Designing a nanobody against a YdhG-like protein

The target is a YdhG-like domain-containing protein from Micrococcales, possibly one domain of a longer chain.

Target sequence: MVEAKTKPSDVSPDLLIDQAEPSGRREDARVLKEIMDRVTGEEAVVWGPTMIGYGSYRYTYESGHSGEAMILGFAPRKASMSIYGLQTWAPEELLEQLGKTKLGRDCIWVGRFSSLNLEVLEELVRLAWSRRKELQAMFPGDA

Starting nanobody: QVQLQESGGGLVQAGGSLRLSCAASGNTRYIFAMGWYRQAPGKEREFVAAILRSGIIGYADSVKGRFTISRDNAKNTVYLQMNSLKPEDTAVYYCASNITSYWGQGTQVTVSS

Modelled complex:
Amino acid sequence: MVEAKTKPSDVSPDLLIDQAEPSGRREDARVLKEIMDRVTGEEAVVWGPTMIGYGSYRYTYESGHSGEAMILGFAPRKASMSIYGLQTWAPEELLEQLGKTKLGRDCIWVGRFSSLNLEVLEELVRLAWSRRKELQAMFPGDA
Amino acid sequence: QVQLQESGGGLVQAGGSLRLSCAASGNTRYIFAMGWYRQAPGKEREFVAAILRSGIIGYADSVKGRFTISRDNAKNTVYLQMNSLKPEDTAVYYCASNITSYWGQGTQVTVSS
Repeated sequence: MVEAKTKPSDVSPDLLIDQAEPSGRREDARVLKEIMDRVTGEEAVVWGPTMIGYGSYRYTYESGHSGEAMILGFAPRKASMSIYGLQTWAPEELLEQLGKTKLGRDCIWVGRFSSLNLEVLEELVRLAWSRRKELQAMFPGDA
Repeated sequence: QVQLQESGGGLVQAGGSLRLSCAASGNTRYIFAMGWYRQAPGKEREFVAAILRSGIIGYADSVKGRFTISRDNAKNTVYLQMNSLKPEDTAVYYCASNITSYWGQGTQVTVSS
């Protein structure tokens, strides 16, 4: 669950990527950042301690808890890459064609990008970003 | 692939209530959002309510306070409880998964004065 990435920070996304381990994680993070930079046309912002994100929306859970989250993003983790924001709009066929993944409730976990179809990954990023205003309108959070 | 089956529509007097259901089957592990849209004759399909797998919920302004979306994850089913119905709520109501990736067949709701 991506509970409130409570605030964007001044930490450099590039510095965060440069510090990721192992080296394969850094390589894959640079690929993903390039894709998201190009698709979104926006600057990446670090959220929480370890997430790199694009855009924002406000959310409310069934419980009534609310906060703010990035629309798209990722976190280079030691064990895997966590990718956020793709699932809301994802047709089954694209997820099946994406490659070797684990589908979580709030994110997709990926080992190495060599196991992925990068064209499908980019298509999922484009799809999610193209629907950002609909996301914001559907989930405006507490008013 | 995912199949969506709606039920619960019908004719109701203004001020009344209906409960719509949408049951999902097939590759339901690929369902990360379910929601309701509606389309009145001569109008565009419009968003009504949605619930994400994470539990995030949202409503169109026109239905806030009157409609409640809920789910039963064990049955892969999402519900729309519609209270205080108005004639302007008359429409075909569609269930959708992953917002707009898959659609049900629609169920007619008619609210008479």

The site takes in a strand and loop at Tyr57 to Glu62, a loop and helix from Gln87 to Glu96, the loop from Leu103 to Asp106, and a patch including Arg131, Met138 and Phe139. Numbering is sequential along each chain, following no antibody scheme. All structures and binding outcomes here are computed, not measured. Mutations are always in the nanobody, and each mutant is compared with the baseline, the best design so far.

1. What does N98Y+Y102S do in CDR3? The mutant is predicted to bind much more weakly and has no reliable modelled position on the target. Asn98 normally hydrogen-bonds to the backbone of target Ala90, while Tyr102 only grazes target Glu92 and Glu93. A ring at 98 may not fit against that loop.

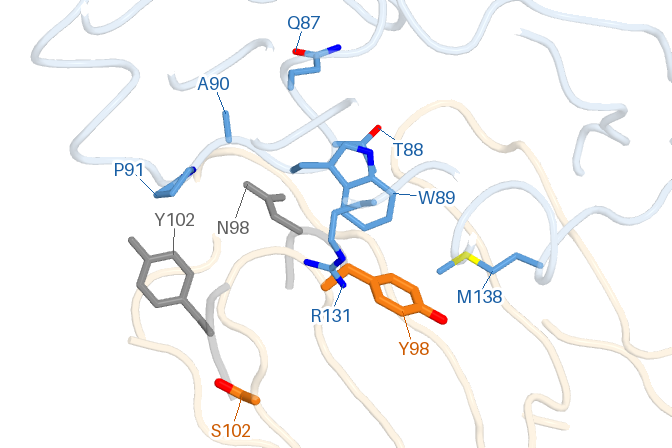
N98Y+Y102S with target Gln87 to Pro91, Arg131 and Met138; in close-ups, old side chains are gray, new ones orange and target residues blue. The close-ups each come from a single predicted structure, whose polar contacts are dashed; the discussion ignores those that don't recur across predictions.

2. How does N27R+A50Y+L52D fare? It is predicted to bind more weakly. In CDR1, Arg27 trades a hydrogen bond to target Glu92 for salt bridges with Glu92 and Glu96. In CDR2, Tyr50 reaches target Met138 as well as Phe139, but Asp52 loses leucine's contact with Phe139. That nonpolar contact may outweigh the gains.

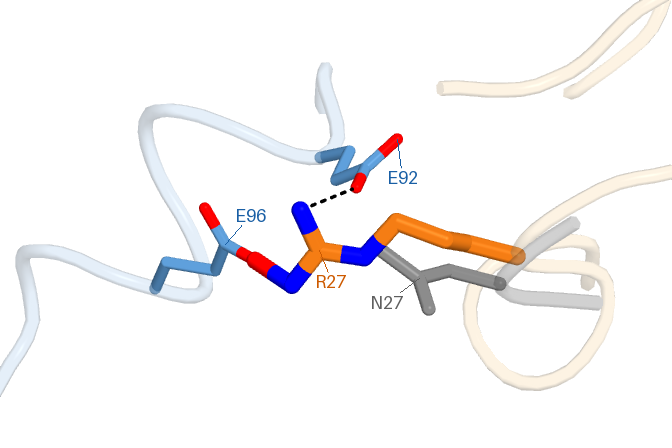
N27R with target Glu92 and Glu96.

3. What about N27S+F32Y in CDR1? This mutant is predicted to bind more tightly and becomes the baseline. Ser27 keeps the hydrogen bond to target Glu92. The ring at 32 stays against target Gln87 but leaves Leu95 and Leu103 for Thr88. The nanobody's Arg53 gains hydrogen bonds to target Gln87 and the Gly104 backbone, and its Ser54 gains one to target Arg105. The more polar ring may help CDR2 settle.

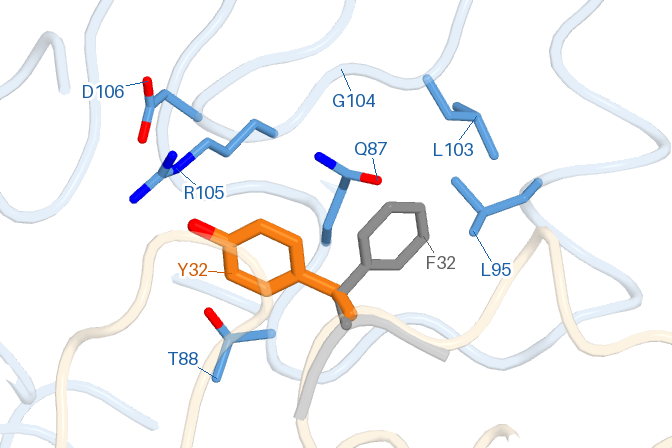
F32Y with target Gln87, Thr88, Leu95 and Leu103 to Asp106.

4. What follows from Y30L+L52I? Predicted binding is much weaker. Tyr30 in CDR1 lies across target Glu92, Leu95, Glu96 and Leu103, whereas leucine reaches only Glu92. Ile52 loses target Phe139. Both replacements are hydrophobic, which suggests that shape matters too.

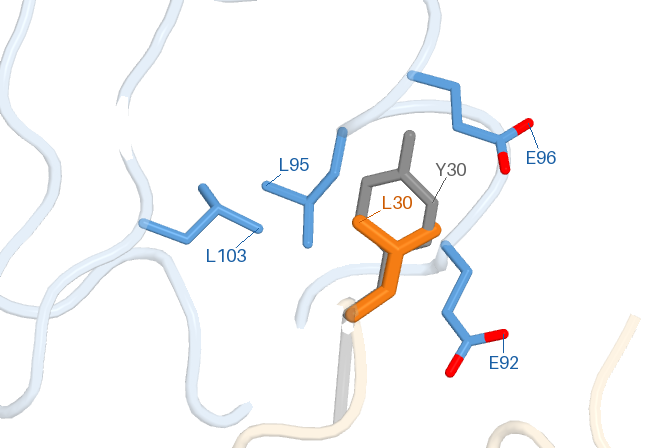
Y30L with target Glu92, Leu95, Glu96 and Leu103.

5. And L52E+I99L? The pair is predicted to bind more weakly. Glu52 keeps target Phe139 and adds a hydrogen bond to Thr88, but a charge beside that ring may be costly. In CDR3, Leu99 retains target Thr88 and Trp89 and loses Met138, which framework Tyr37 now contacts.

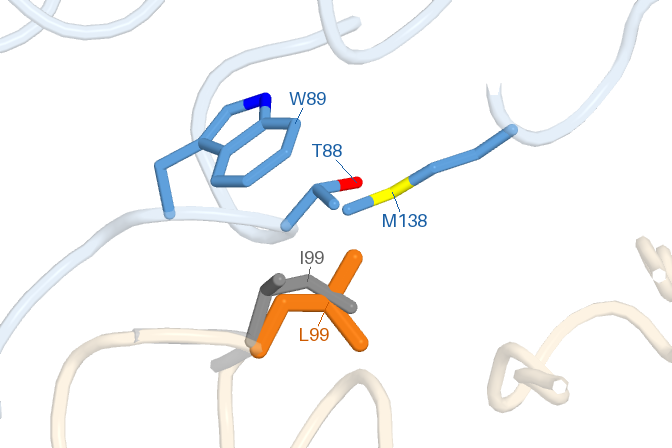
I99L with target Thr88, Trp89 and Met138.

6. Where does R53Q+I56Y+T100S lead? To weaker predicted binding. Gln53 still rests against target Arg105 but lacks arginine's hydrogen bonds to Gln87 and Gly104, a plausible cost. Tyr56 adds target Tyr57 to its neighbours Tyr59, Tyr61 and Phe139, and Ser100 preserves the hydrogen bond to target Arg131. The nanobody's Tyr32 and Ile57 also lose contact with target Thr88 and Tyr61, respectively.

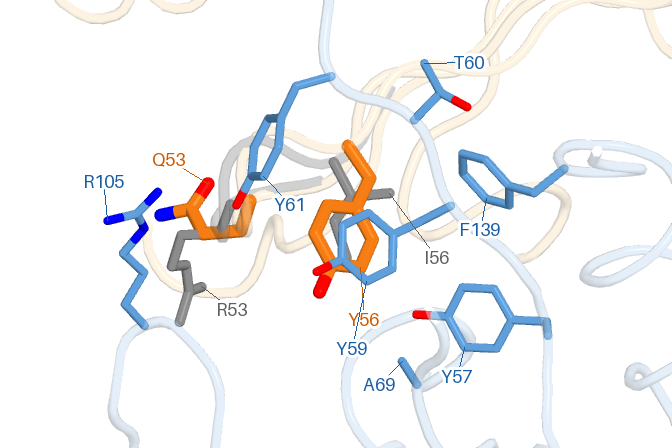
I56Y and R53Q with target Tyr57, Tyr59 to Tyr61, Arg105 and Phe139.

7. What happens with S54N+S101V? The mutant is predicted to bind more tightly, and both mutations carry forward. Asn54 gives up backbone hydrogen bonds to target Arg105, but lies against Arg105 and Asp106 and hydrogen-bonds to the latter, as an amide readily can. Val101 loses serine's bond to the target Trp89 backbone and keeps contact with Pro91, a suitably nonpolar partner. The nanobody's Tyr32 gains a bond to the target Arg105 backbone.

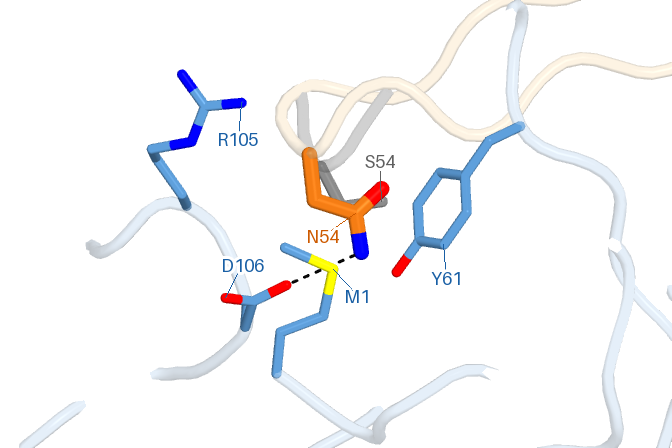
S54N with target Tyr61, Arg105 and Asp106.

8. How does G58R+N98Y compare? It is predicted to bind far more weakly, with no dependable model of the complex. Gly58 in CDR2 sits just within reach of target Met138 and Phe139, perhaps leaving little room for arginine. Asn98 nestles against target Thr88 and Trp89 while bonding to Ala90, and tyrosine here again accompanies a large loss.

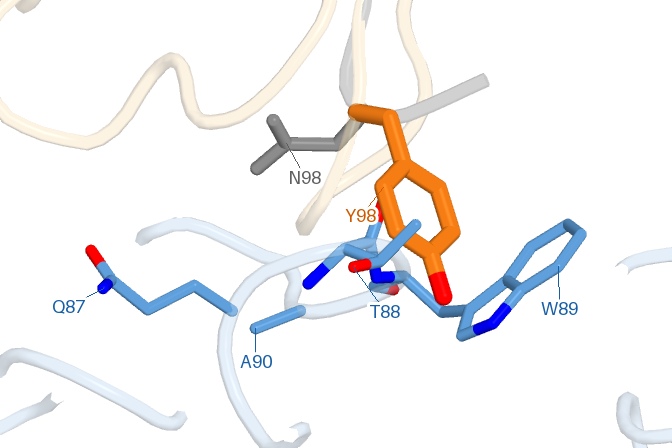
N98Y laid onto the earlier design's pose, with target Gln87 to Ala90.

9. What do we get from L52M+G58A? Predicted binding is about the same, so the baseline stays. Met52 leaves target Phe139 and only brushes Thr88 and Leu135, while the methyl group of Ala58 meets Met138 and Phe139. The loss and gain may cancel.

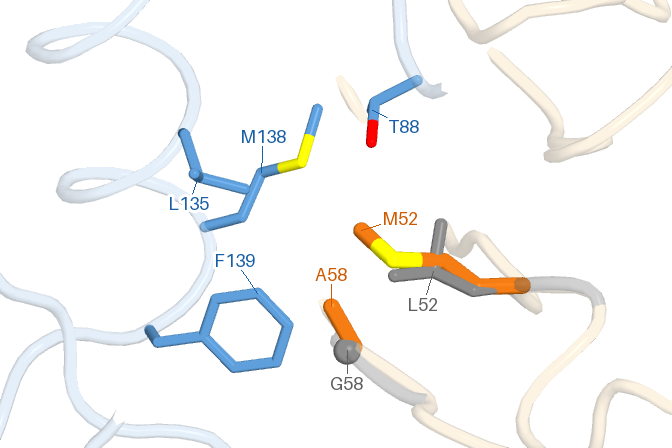
G58A and L52M with target Thr88, Leu135, Met138 and Phe139.

10. What is the effect of R29F+I57N+N98T? This mutant is predicted to bind much more weakly. Arg29 hardly meets the target, but Phe29 covers Glu92, Leu95, Glu96 and Leu103, apparently displacing the nanobody's Tyr30 despite new hydrogen bonds from its Thr28. Asn57 keeps the backbone pairing with target Thr60 but loses Tyr61 and Glu62. Thr98 touches target Trp89 and Ala90 without asparagine's hydrogen bond. Any of these changes could be responsible.

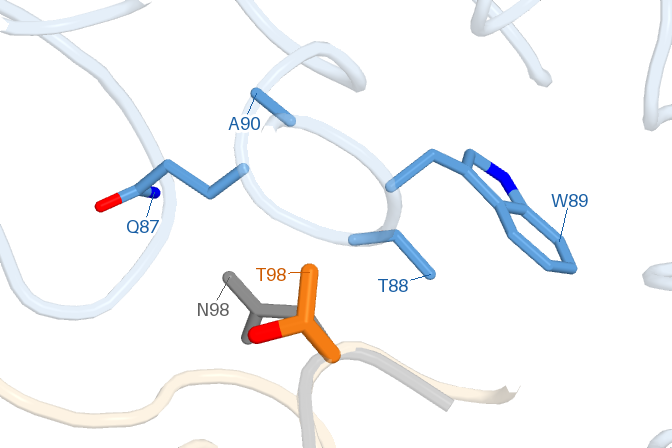
N98T with target Gln87 to Ala90.

11. And if we make Y30N+G55H+G58R? Predicted binding falls sharply, and the nanobody cannot be placed with confidence. The mutant removes the ring that covers the target's Glu92 helix and enlarges both Gly55, near target Tyr61, Glu62 and Arg105, and Gly58, near Met138 and Phe139. Lost coverage and crowding are both plausible.

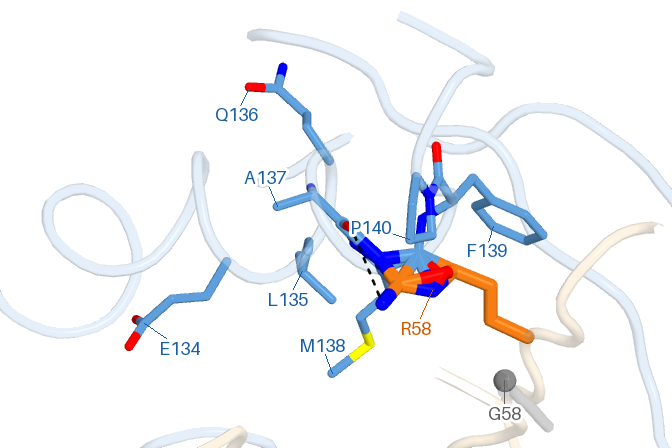
G58R with target Glu134 to Pro140.

12. What comes of I51P+I99V+T100S? It is predicted to bind far more weakly, and its placement is uncertain. Ile51 only skims target Glu62, but proline could distort the start of CDR2. Valine shortens the side chain that spans target Thr88, Trp89 and Met138, while serine replaces the threonine bonded to Arg131.

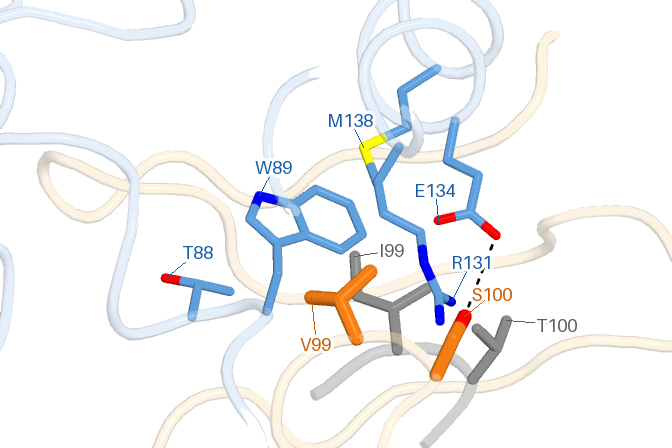
I99V and T100S with target Thr88, Trp89, Arg131, Glu134 and Met138.

13. What if Y32F+V101S restores two starting residues? The mutant is predicted to bind much more weakly. Phe32 returns to target Leu95 and Leu103, losing Thr88 and the bond to Arg105, and the nanobody's Arg53 loses its bonds to target Gln87 and Gly104. Ser101 swaps target Pro91 for a bond to the Trp89 backbone. This mirrors mutant 3, suggesting that the Tyr32 hydroxyl supports Arg53, though position 101 may contribute to the loss.

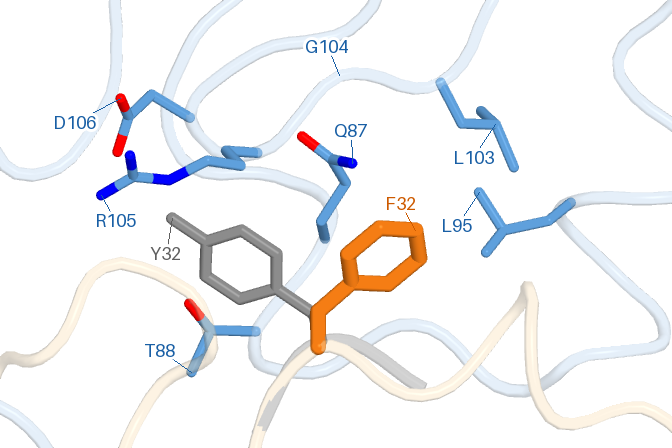
Y32F with target Gln87, Thr88, Leu95 and Leu103 to Asp106.

14. How does Y30A+N54K turn out? It is predicted to bind more weakly. Ala30 keeps only target Glu92. Lys54 stays against target Arg105 and Asp106, but loses the hydrogen bond and forms no salt bridge. The nanobody's Tyr32 also loses its bond to target Arg105. The contacts do not explain why this costs less than mutant 4, with leucine at 30.

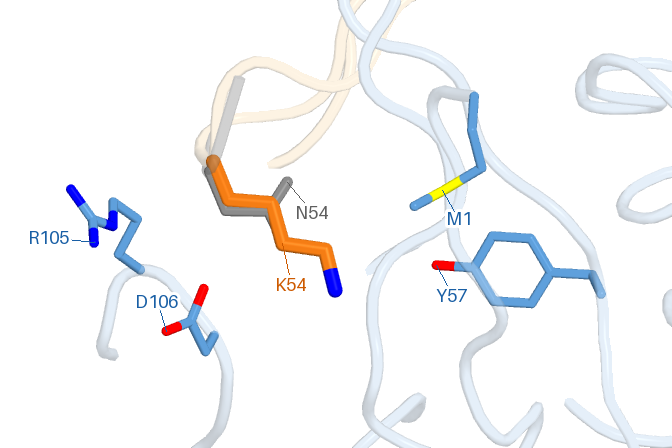
N54K with target Tyr57, Arg105 and Asp106.

15. What does T28V+I99L+Y102R bring? The mutant is predicted to bind more tightly and becomes the baseline. Position 28 makes no lasting contact before or after. Leu99 this time keeps target Thr88, Trp89 and Met138. Arg102 replaces hydrogen bonds to target Glu92 and Glu93 with salt bridges, and this charge match is the likeliest source of the gain. The nanobody's Val2 and Asn98 gain hydrogen bonds to target Glu92 and Gln87, respectively, while its Ser27 loses Glu92.

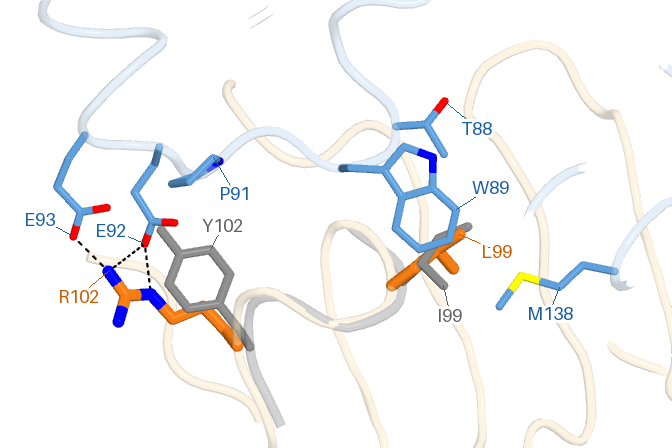
I99L and Y102R with target Thr88, Trp89, Pro91 to Glu93 and Met138.

16. What about G58E+T100Y? Predicted binding is far weaker. Glu58 reaches target Phe139, while the nanobody's Leu52 loses it. Tyr100 spreads over target Trp89, Arg131 and Glu134 but forfeits threonine's hydrogen bond to Arg131. The extra contact probably cannot repay that lost bond and a charge beside a nonpolar patch.

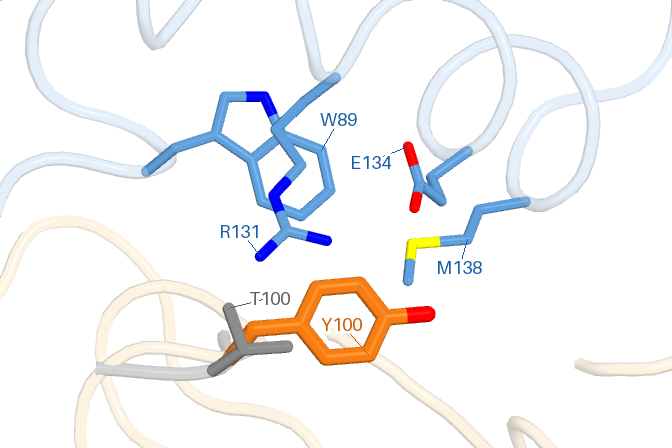
T100Y with target Trp89, Arg131, Glu134 and Met138.

17. How does L99K+R102N perform? It is predicted to bind much more weakly, and no trustworthy complex emerges. Lysine puts a charge where leucine meets target Thr88, Trp89 and Met138, and neutral asparagine cannot make salt bridges to Glu92 and Glu93. Either could account for the loss.

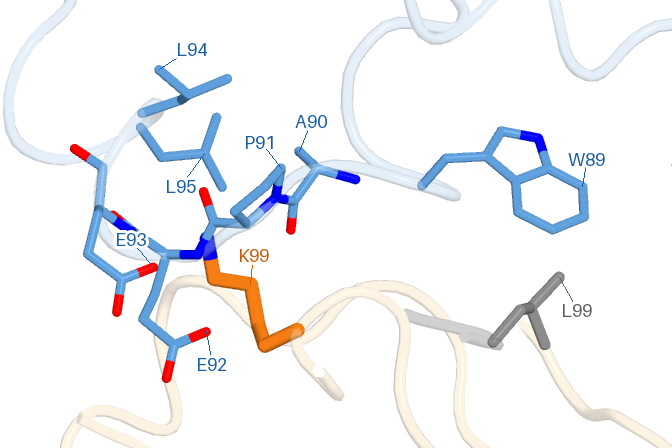
L99K laid onto the earlier design's pose, with target Trp89 to Leu95.

The best design overall is mutant 15, carrying N27S+T28V+F32Y+S54N+I99L+S101V+Y102R. It is predicted to bind far more tightly than the starting nanobody, with a confidently modelled interface.

Final sequence: QVQLQESGGGLVQAGGSLRLSCAASGSVRYIYAMGWYRQAPGKEREFVAAILRNGIIGYADSVKGRFTISRDNAKNTVYLQMNSLKPEDTAVYYCASNLTVRWGQGTQVTVSS

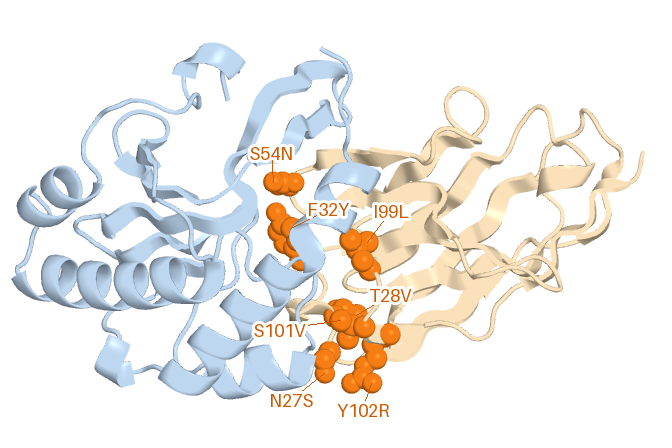
The whole final complex, with the target pale blue, the nanobody pale orange and side chains that differ from the start as orange spheres.

What, then, does this target want? Since mutations always come in groups, each preference is an inference. At the target's acidic helix, the predictions favor nanobody Tyr30 lying across it and Arg102 pairing with Glu92 and Glu93. Around target Gln87 and Gly104 to Asp106, they favor the polar set of Tyr32, Arg53 and Asn54. Along the target's Thr88 to Pro91 loop, they favor Asn98 for backbone hydrogen bonds, leucine or isoleucine at 99 and valine at 101, with Thr100 bonding to nearby target Arg131.

Target Met138 and Phe139 appear to want nonpolar partners, supplied by framework Tyr37 and Phe47 and by Leu52, Ile56 and Leu99, with only glycine or alanine at 58. Nanobody Gly55 and Ile57 pair with the target backbone at Glu62 and Thr60, and framework Arg71 forms a salt bridge with Glu62. The predictions disfavor charges at 52, 58 and 99, bulky rings at 98 and 100, and smaller side chains at 30.